The target was a GNAT family acetyltransferase from Bacillota.

Target sequence: MEFKEETSRIVLLDEGKEIGEITWSTDGGDGLIVEHTGVDGTYRGQGLAGKLVAEVVAYARRNDKKIIPVCSYAKKEFERTPDYEDVWKK

Starting antibody Fv: VH: QVQLQQWGAGLLKPSETLSLTCAVYGGSIFGHPVSWIRQPPGKGLEWIGEIDDDGNTNYNPSLKSRVTMSVDTSKNQFSLKVSSVTAADTAVYFCARGEDRAYQMAVWGKGTTVTVSS VL: QSVLTQPPSASGTPGQRVSISCSGSSSDLENYLVWWYQQLPGTAPKLLIFYNNKRPSGVPDRFSGSKSGTSASLAISGLRSEDEADYYCAARSLSTLDMVFGTGTKVTVL

Backbone model:
């Protein structure tokens, strides 16, 4: 499985097939509004949504951005992951 | 294009449990939470809460003690229960979810009228 | 519990610009994202604006949203008779993700 950065989203690929994504919009400043985290139903239960959140965190760090986790899954990952505090725009 | 169909009992007596279902057609439910909203006759909109495909919920704090939401991913169906109803729960109940890049409350069901007898 | 206050009514003549305010009961609306809805009589609400100022596909650009500090605003430019409806703001807390609807504004086209 591999991650691929696209414009305003990161996709998760399994042998070239898109099986998940995390998407964002800009707040007009340094904030990435993480709006959607989705994994194909047949791939659920493998922690893949958590890995998608980790990838957007790495993207935000590389690009000097902060994250506004509006998606419920992303919000819960931020609440339970102290390492994300440096990119959490509250 | 995503469509929402909703159904459930429309006439209740006080103390009964309101039970409504919302089915999603024309799109994946995964990553797309469903919201429930109600509107009493002649009044404004009140958000009840939302549930995602993993069953994570967020409820309006004023209703939280009486509200239960669930999802059946094998049927693409979302359910709302409101316990211990009174006449104050009389309203049109809507389900809604995202579409395209508007990920919340973009596509709405037609509404279900629920009347609680006094 | 948060209350989003809107004027109960607003009016204009065809071609005019009408603005509807949405303000929190406290000064913390800056920690929210704002949606705007149009509701025609007897119908479900229709999304006009999300994330403060973004329009979904198919919504005319004469509808615009803005947000500044404690207040958000919907503007309708080039007012038309079909714009006569109820309008609601809604806001999602960035901290709790709770959603609350505004009190609603009836727009009348004179």
């Amino acid at each position: 499985m591999e991650f691929k950065e696209e414009t305003s989203r990161i996709v998760l690929l399994d042998e070239g097939k898109e099986i998940g994504e995390i998407t964002w919009s800009t707040d007009g400043g340094d904030g990435l509004i993480v709006e959607h985290t989705g994994v194909d139903g047949t791939y659920r239960g493998q922690g893949l949504a958590g890995k998608l959140v980790a990838e957007v965190v790495a993207y935000a760090r590389r690009n000097d951005k902060k994250i506004i986790p509006v998606c419920s899954y992303a919000k819960k990952e931020f609440e339970r992951t102290p390492d994300y505090e440096d990119v959490w725009k509250k | 294009q995503v469509q929402l169909q909703q159904w459930g009992a429309g006439l209740l007596k006080p103390s009964e449990t309101l039970s409504l279902t919302c089915a999603v057609y024309g799109g994946s439910i995964f990553g797309h939470p469903v919201s429930w909203i109600r509107q009493p006759p002649g009044k404004g909109l009140e958000w009840i809460g939302e549930i995602d495909d993993d069953g994570n919920t967020n409820y309006n704090p004023s209703l939280k003690s009486r509200v239960t939401m669930s999802v059946d991913t094998s049927k693409n169906q979302f359910s709302l229960k409101v316990s211990s109803v009174t006449a104050a729960d009389t309203a049109v109940y809507f389900c809604a979810r995202g579409e395209d890049r508007a990920y919340q409350m973009a596509v709405w069901g037609k509404g279900t009228t629920v009347t609680v007898s006094s | 519990q948060s209350v989003l206050t809107q004027p109960p009514s607003a009016s204009g003549t065809p071609g005019q610009r009408v603005s509807i305010s949405c303000s929190g009961s406290s000064s913390d609306l800056e920690n929210y994202l704002v949606w705007w809805y149009q509701q025609l009589p007897g119908t479900a609400p229709k999304l006009l604006i999300f994330y403060n100022n973004k329009r979904p596909s198919g919504v005319p650009d004469r509808f615009s949203g803005s947000k500044s500090g404690t207040s958000a605003s919907l503007a309708i430019s080039g007012l038309r008779s079909e714009d006569e409806a109820d309008y609601y703001c809604a806001a999602r807390s960035l901290s709790t993700l709770d959603m609350v609807f505004g009190t609603g504004t009836k727009v009348t086209v004179l």

Every structure and binding effect described here came from a prediction model, so each is a presumably sensible guess and none is a measurement.

Round 1 paired L:R92L with L:L94P in CDR-L3 and was predicted to be neutral. (H: and L: mark the antibody's heavy and light chains, target residues have no prefix, and each chain is numbered sequentially.) L:Leu92 rested against target Val70, which the arginine had only grazed, while L:Pro94 met Lys90 instead of Ile68. The pose shifted, and L:Ser95 lost its backbone hydrogen bond to Lys75. Gains and losses may have cancelled, and the starting design remained the template.

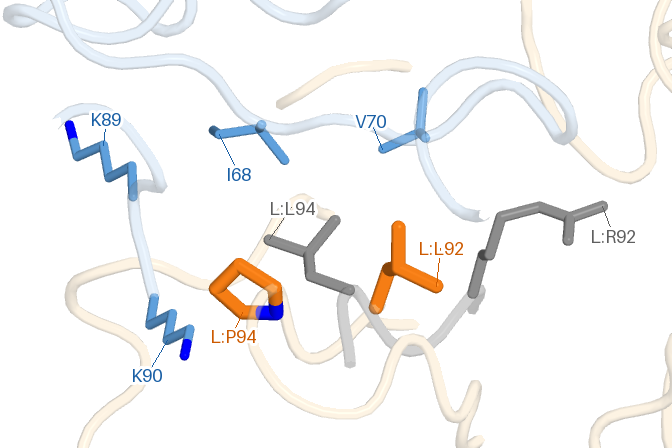
L:L94P and L:R92L beside target Ile68, Val70 and Lys90, with old side chains gray, new ones orange and target residues blue. Here and below, any dashes link polar atoms that lie close in one sampled model; a bond that most other predictions lack is treated as absent in the text.

Round 2 combined H:A102K in CDR-H3 with L:L94P and L:S95R, and predicted binding was stronger. Where alanine had made no lasting contact, H:Lys102 formed a salt bridge with target Glu35 and a hydrogen bond with Ser25. A long, positive side chain suits these acidic and polar strand residues, so it plausibly contributed, though it was not tested alone. Neighboring H:Arg101 gained a salt bridge to Glu21. L:Pro94 again met Lys90, while L:Arg95 gave up the bond to Lys75 without finding a partner. This design became the template.

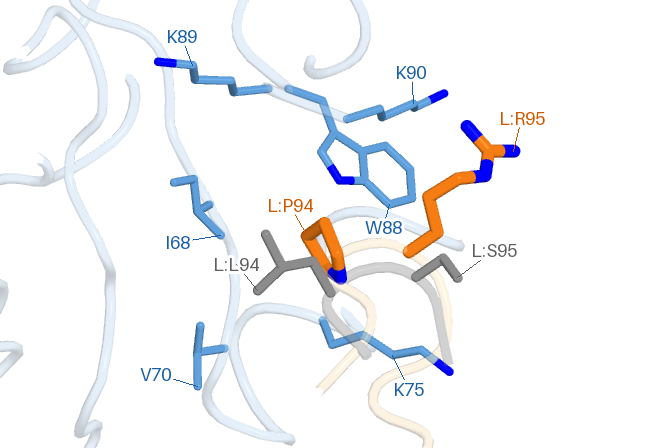
L:L94P and L:S95R near target Ile68, Lys75, Trp88 and Lys90.

In round 3, H:T57S in CDR-H2 joined L:R95S and L:L97F in CDR-L3, for a large predicted loss. L:Leu97 had leaned on target Lys75, and phenylalanine spread further, onto Val70, Cys71 and Ser72. Both new serines only brushed the target, and H:Asp54 left Tyr73. The rigid ring may have fitted less well despite touching more, but the contacts singled out no cause. The template was kept.

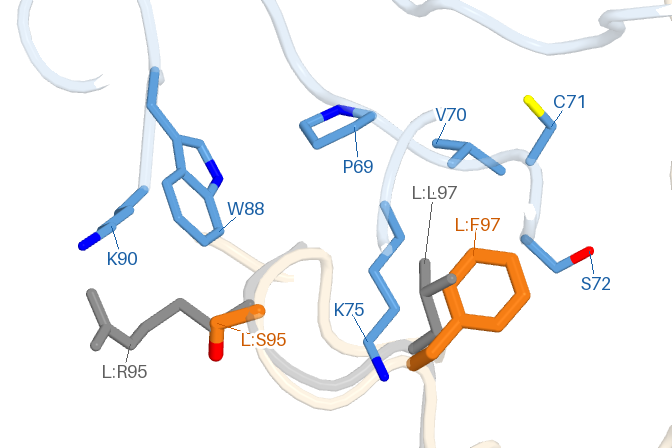
L:L97F and L:R95S with target Val70, Cys71, Ser72 and Lys75.

Round 4 introduced H:E99H and H:R101K in CDR-H3, along with L:R95S, and was predicted to diminish binding sharply. H:Lys101 preserved arginine's salt bridge to target Glu21 and its contact with His36. Neither residue at H:99 engaged the target, L:Ser95 touched Lys90, and H:Asp54 again left Tyr73. These modest changes did not explain so large a drop, and none was carried forward.

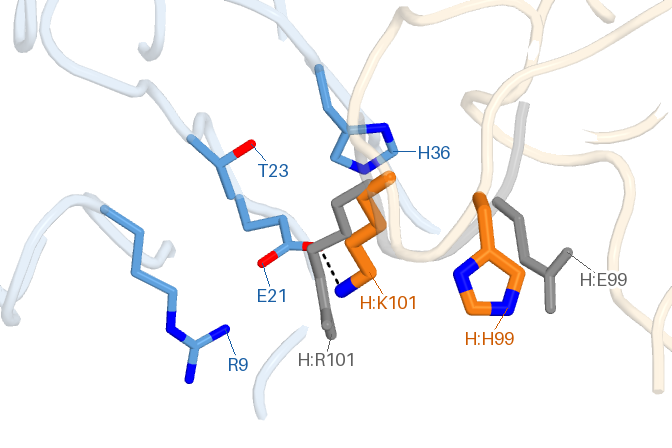
H:R101K and H:E99H with target Arg9, Glu21 and His36.

Round 5 tried H:G31Y in CDR-H1 with H:R101Q and H:Y103W in CDR-H3. By the model, the variant was far less likely to bind, and it was dropped. It could not be placed reliably, leaving only the old contacts as clues. The backbone of H:Gly31 had hydrogen-bonded to target His36, H:Arg101 had paired with Glu21, and H:Tyr103 had lain against Val70. Added bulk, lost charge or both could have been responsible.

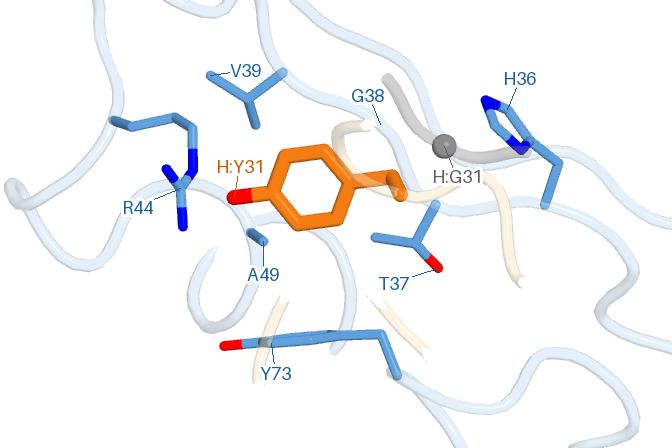
H:G31Y near target His36, Thr37, Arg44 and Tyr73.

Round 6, with H:D53E in CDR-H2 plus L:P94F and L:R95S, was predicted to be strongly deleterious. H:Asp53 had formed a salt bridge with target Arg44 and a hydrogen bond with Tyr73, while L:Pro94 had touched Lys90. Glutamate holds the same charge further out, and replacing proline frees the backbone, so either loop may have been disturbed. No dependable pose emerged to show this, and the template stood.

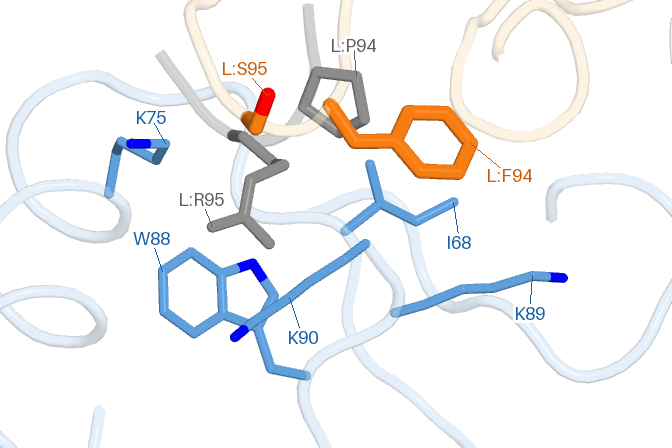
L:P94F and L:R95S near target Ile68, Trp88 and Lys90.

Round 7 brought together H:Y103V and L:R92L and gave a predicted gain. The tyrosine and arginine had both pressed against target Val70, whereas valine made no lasting contact and leucine only skimmed it. The antibody shifted, giving up the salt bridges from H:Asp53 and H:Asp54 to Arg44. In exchange, L:Asn52 and L:Lys54 of CDR-L2 hydrogen-bonded to the backbones of Asp27 and Thr26, respectively, and H:Arg101 bonded to His36. Smaller, nonpolar side chains around Val70 perhaps let the antibody settle differently. Both mutations entered the template.

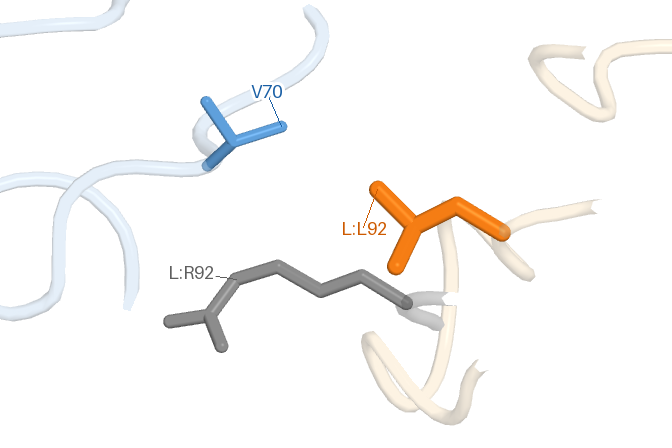
L:R92L beside target Val70.

Round 8 changed each light-chain CDR, with L:L33F, L:Y51R and L:L92I. Predicted binding was much weaker, the pose was uncertain, and the template was retained. L:Leu33 had nestled against target Ile33 and Ile68, a natural hydrophobic match. L:Tyr51 had covered Ser25, Ile33 and Glu35 while hydrogen-bonding to that glutamate. Arginine might complement the acid but probably could not replace the ring's packing, and phenylalanine may have crowded the isoleucines.

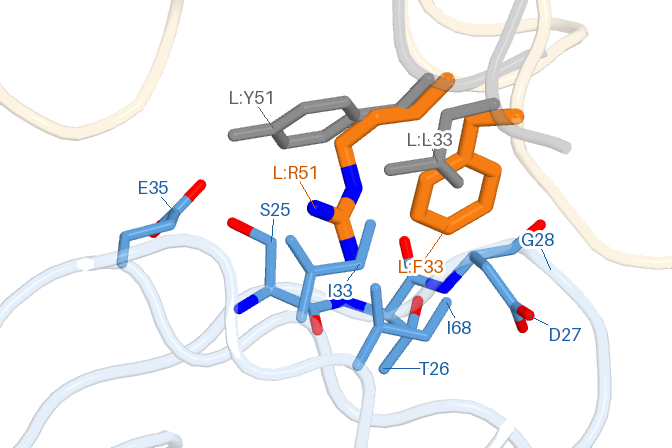
L:Y51R and L:L33F, laid onto the template's pose, with target Ser25, Ile33, Glu35 and Ile68.

Round 9 made H:F30S in CDR-H1 with H:E99H and H:D100E in CDR-H3, and was predicted to boost binding. None of these positions held onto the target before or after, so the contacts offered no explanation. An indirect effect on loop shape or charge was possible. All three mutations joined the template, including H:E99H, which had been part of the loss in round 4: a poor combination need not condemn each member.

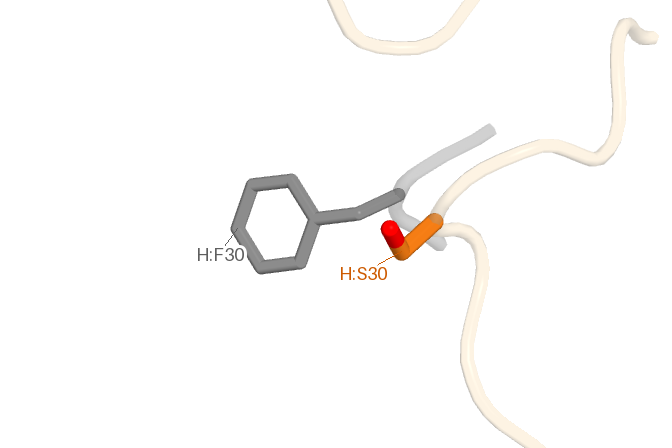
H:F30S, with no target residue near enough to draw.

Round 10 placed serines in CDR-L3 through L:P94S and L:R95S, and the result was a large predicted loss. By now this loop gripped the target's C-terminus. L:Pro94 lay against Ile68, Lys89 and Lys90, while L:Arg95, initially unengaged, formed a salt bridge with Glu85, bonded to the backbone of Trp88 and rested along Trp88 and Lys90. L:Ser94 still hydrogen-bonded to this tail, but the pair lost Ile68 and Glu85. Small polar residues apparently could not replace proline's shape and arginine's reach, and neither was kept.

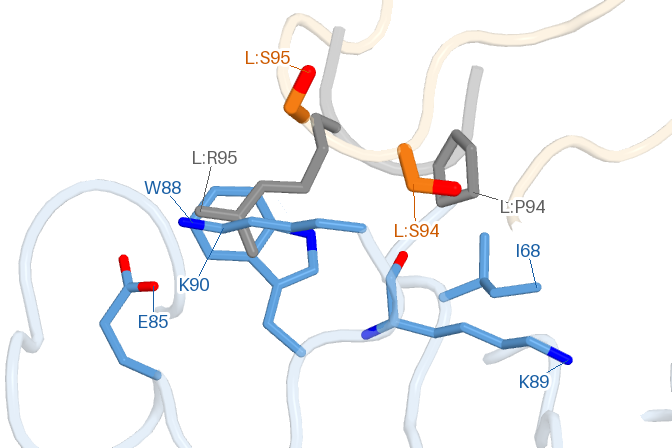
L:P94S and L:R95S with target Ile68, Glu85, Trp88, Lys89 and Lys90.

In round 11, H:N56Q in CDR-H2 and L:L97M left the design far less likely to bind, by the model. H:Asn56 had touched target Ser72 and hydrogen-bonded to Lys76, and the longer glutamine did neither. H:Asp52 also lost its bond to Ser72, and L:Pro94 loosened from the tail. Methionine kept leucine's contacts with Val70 and Lys75, so suspicion fell mainly on the glutamine's length beside this helix. The template did not change.

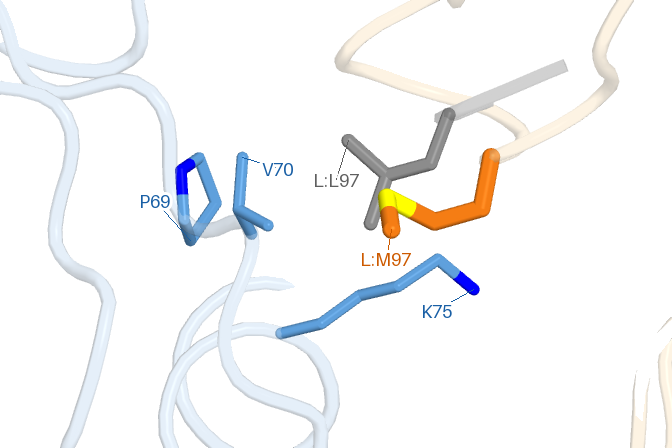
L:L97M beside target Pro69, Val70 and Lys75.

Round 12 combined H:K102A, L:P94F and L:R95S, which were predicted to diminish binding greatly and were discarded. Alanine lost lysine's bonds to target Ser25 and Glu35. L:Ser95 traded the hold on Glu85 and Trp88 for a backbone bond to Lys75. L:Phe94 covered the same residues as proline but lacked its backbone bond to Trp88. The missing salt bridges were a likely cost, though their share could not be separated.

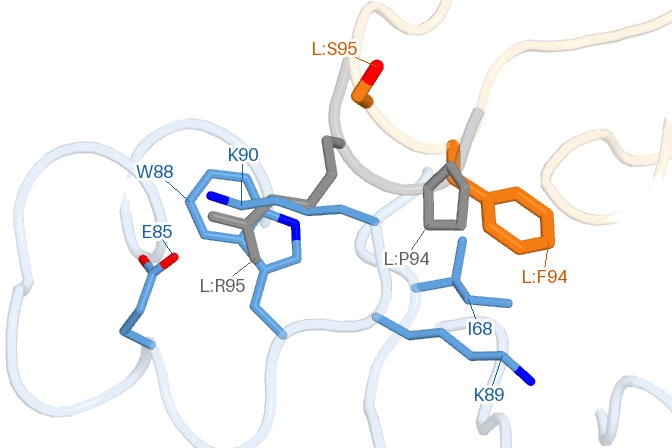
L:P94F and L:R95S with target Ile68, Glu85, Trp88 and Lys90.

Round 13 paired H:D52G in CDR-H2 with L:P94L, and predicted binding was far weaker. Glycine had no side chain to continue aspartate's hydrogen bond to target Ser72. L:Leu94 still reached Ile68 and Lys90 but let go of Trp88 and Lys89, and contacts from CDR-L1 and CDR-L2 also fell away. Proline's constrained backbone may have mattered more than hydrophobicity alone. The template stayed as it was.

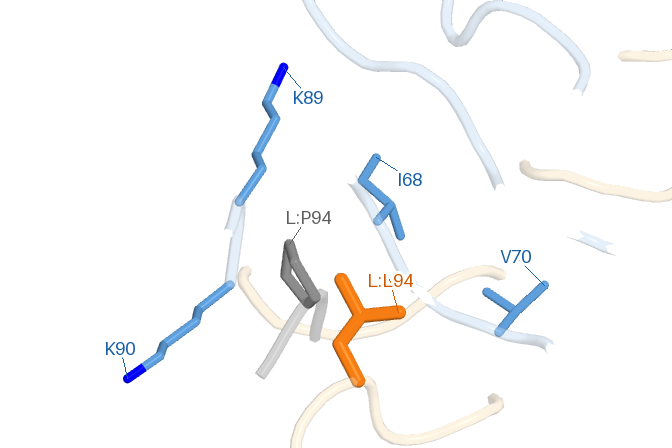
L:P94L near target Ile68, Lys89 and Lys90.

Round 14 tested H:R101E with L:Y51P. The pair was predicted to be highly deleterious, gave no trustworthy pose and was set aside. Glutamate put a negative charge where arginine had paired with target Glu21, presumably turning attraction into repulsion. Proline removed the aromatic ring and hydroxyl that had served Ile33 and Glu35, and may also have bent CDR-L2.

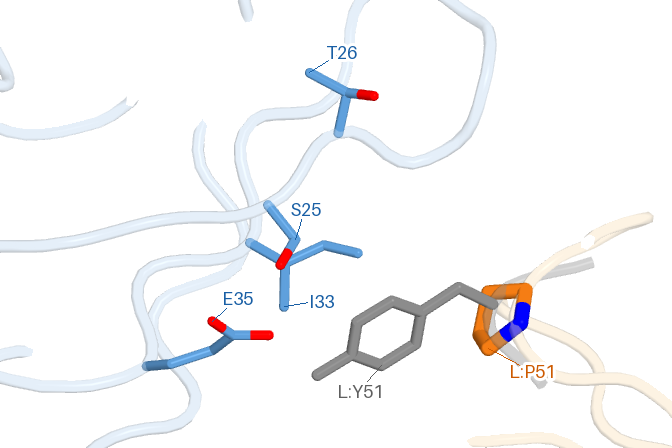
L:Y51P, overlaid on the template's pose, with target Ser25, Ile33 and Glu35.

With H:R101Q, H:V103I and L:L33F, round 15 produced a steep predicted loss, and the template was kept. The model found no reliable placement. Neutral glutamine could not sustain a salt bridge to target Glu21. The other mutations enlarged H:Val103, which in this template touched Val70, and L:Leu33, which sat against Ile33 and Ile68. These hydrophobic sites may have had little room to spare.

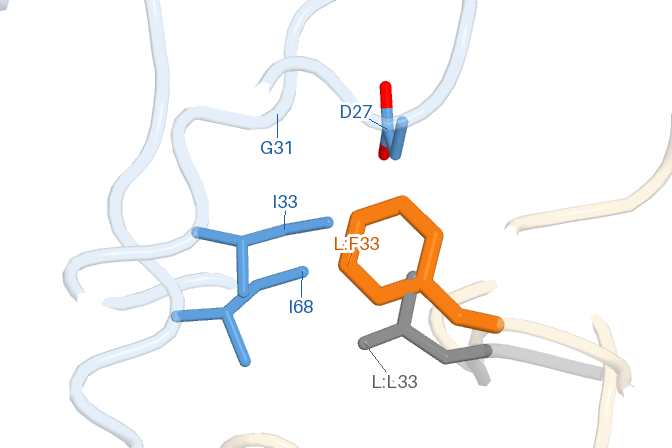
L:L33F, superposed on the template's pose, with target Asp27, Ile33 and Ile68.

Round 16 made L:Y51H, L:R95E and L:L97T, and the model rated binding much less likely. With the new pose unresolved, any cause was conjecture. L:Glu95 would have faced target Glu85 with a like charge, histidine offered less surface than tyrosine to Ile33, and threonine was shorter and more polar than the leucine against Val70 and Lys75. None was adopted.

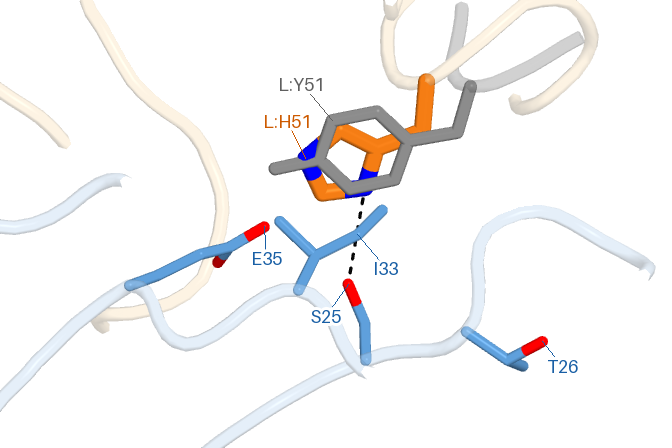
L:Y51H near target Ser25, Ile33 and Glu35.

Round 17 introduced H:R101S, L:L33D and L:L97D. Predicted binding was far weaker, no convincing pose was found, and the template stood. Serine removed the charge that had paired with target Glu21. The aspartates replaced leucines facing Ile33, Ile68 and Val70, where burying a charge would probably cost hydration with little in return.

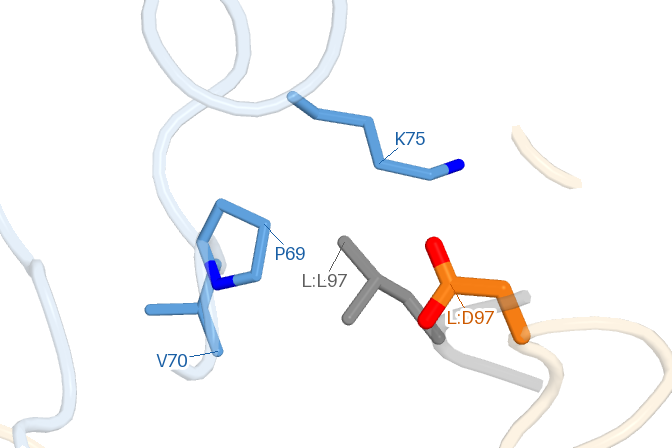
L:L97D, laid onto the template's pose, with target Pro69, Val70 and Lys75.

The best design overall was the template from round 9, with a confidently modelled interface and far stronger predicted binding than the start. It carried H:F30S, H:E99H, H:D100E, H:A102K, H:Y103V, L:R92L, L:L94P and L:S95R.

Final sequence: VH: QVQLQQWGAGLLKPSETLSLTCAVYGGSISGHPVSWIRQPPGKGLEWIGEIDDDGNTNYNPSLKSRVTMSVDTSKNQFSLKVSSVTAADTAVYFCARGHERKVQMAVWGKGTTVTVSS VL: QSVLTQPPSASGTPGQRVSISCSGSSSDLENYLVWWYQQLPGTAPKLLIFYNNKRPSGVPDRFSGSKSGTSASLAISGLRSEDEADYYCAALSPRTLDMVFGTGTKVTVL

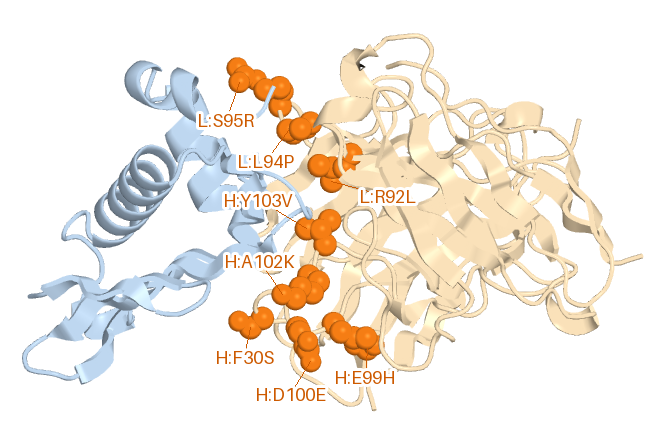
The whole final complex, with the target pale blue, the antibody pale orange and side chains that differ from the start as orange spheres.

Because mutations always came in groups, the preferences at single positions remained inferences. The predictions favored long, positive side chains opposite the target's glutamates: H:Arg101 at Glu21, H:Lys102 at Glu35 and L:Arg95 at Glu85. Around Ile33, Ile68 and Val70 they favored modest aliphatic residues, namely L:Leu33, L:Leu97, H:Val103 and nearby L:Leu92, with L:Tyr51 supplying both a ring and a hydrogen bond. L:Pro94 suited the C-terminal tail, the short polar H:Asp52 and H:Asn56 suited Ser72 and Lys76, and L:Asn52 and L:Lys54 held the target's backbone.

The predictions disfavored designs that removed or reversed those positive charges, put aromatic or charged residues in place of L:Leu33 or L:Leu97, replaced L:Tyr51 or L:Pro94, or altered the reach of the polar CDR-H2 side chains.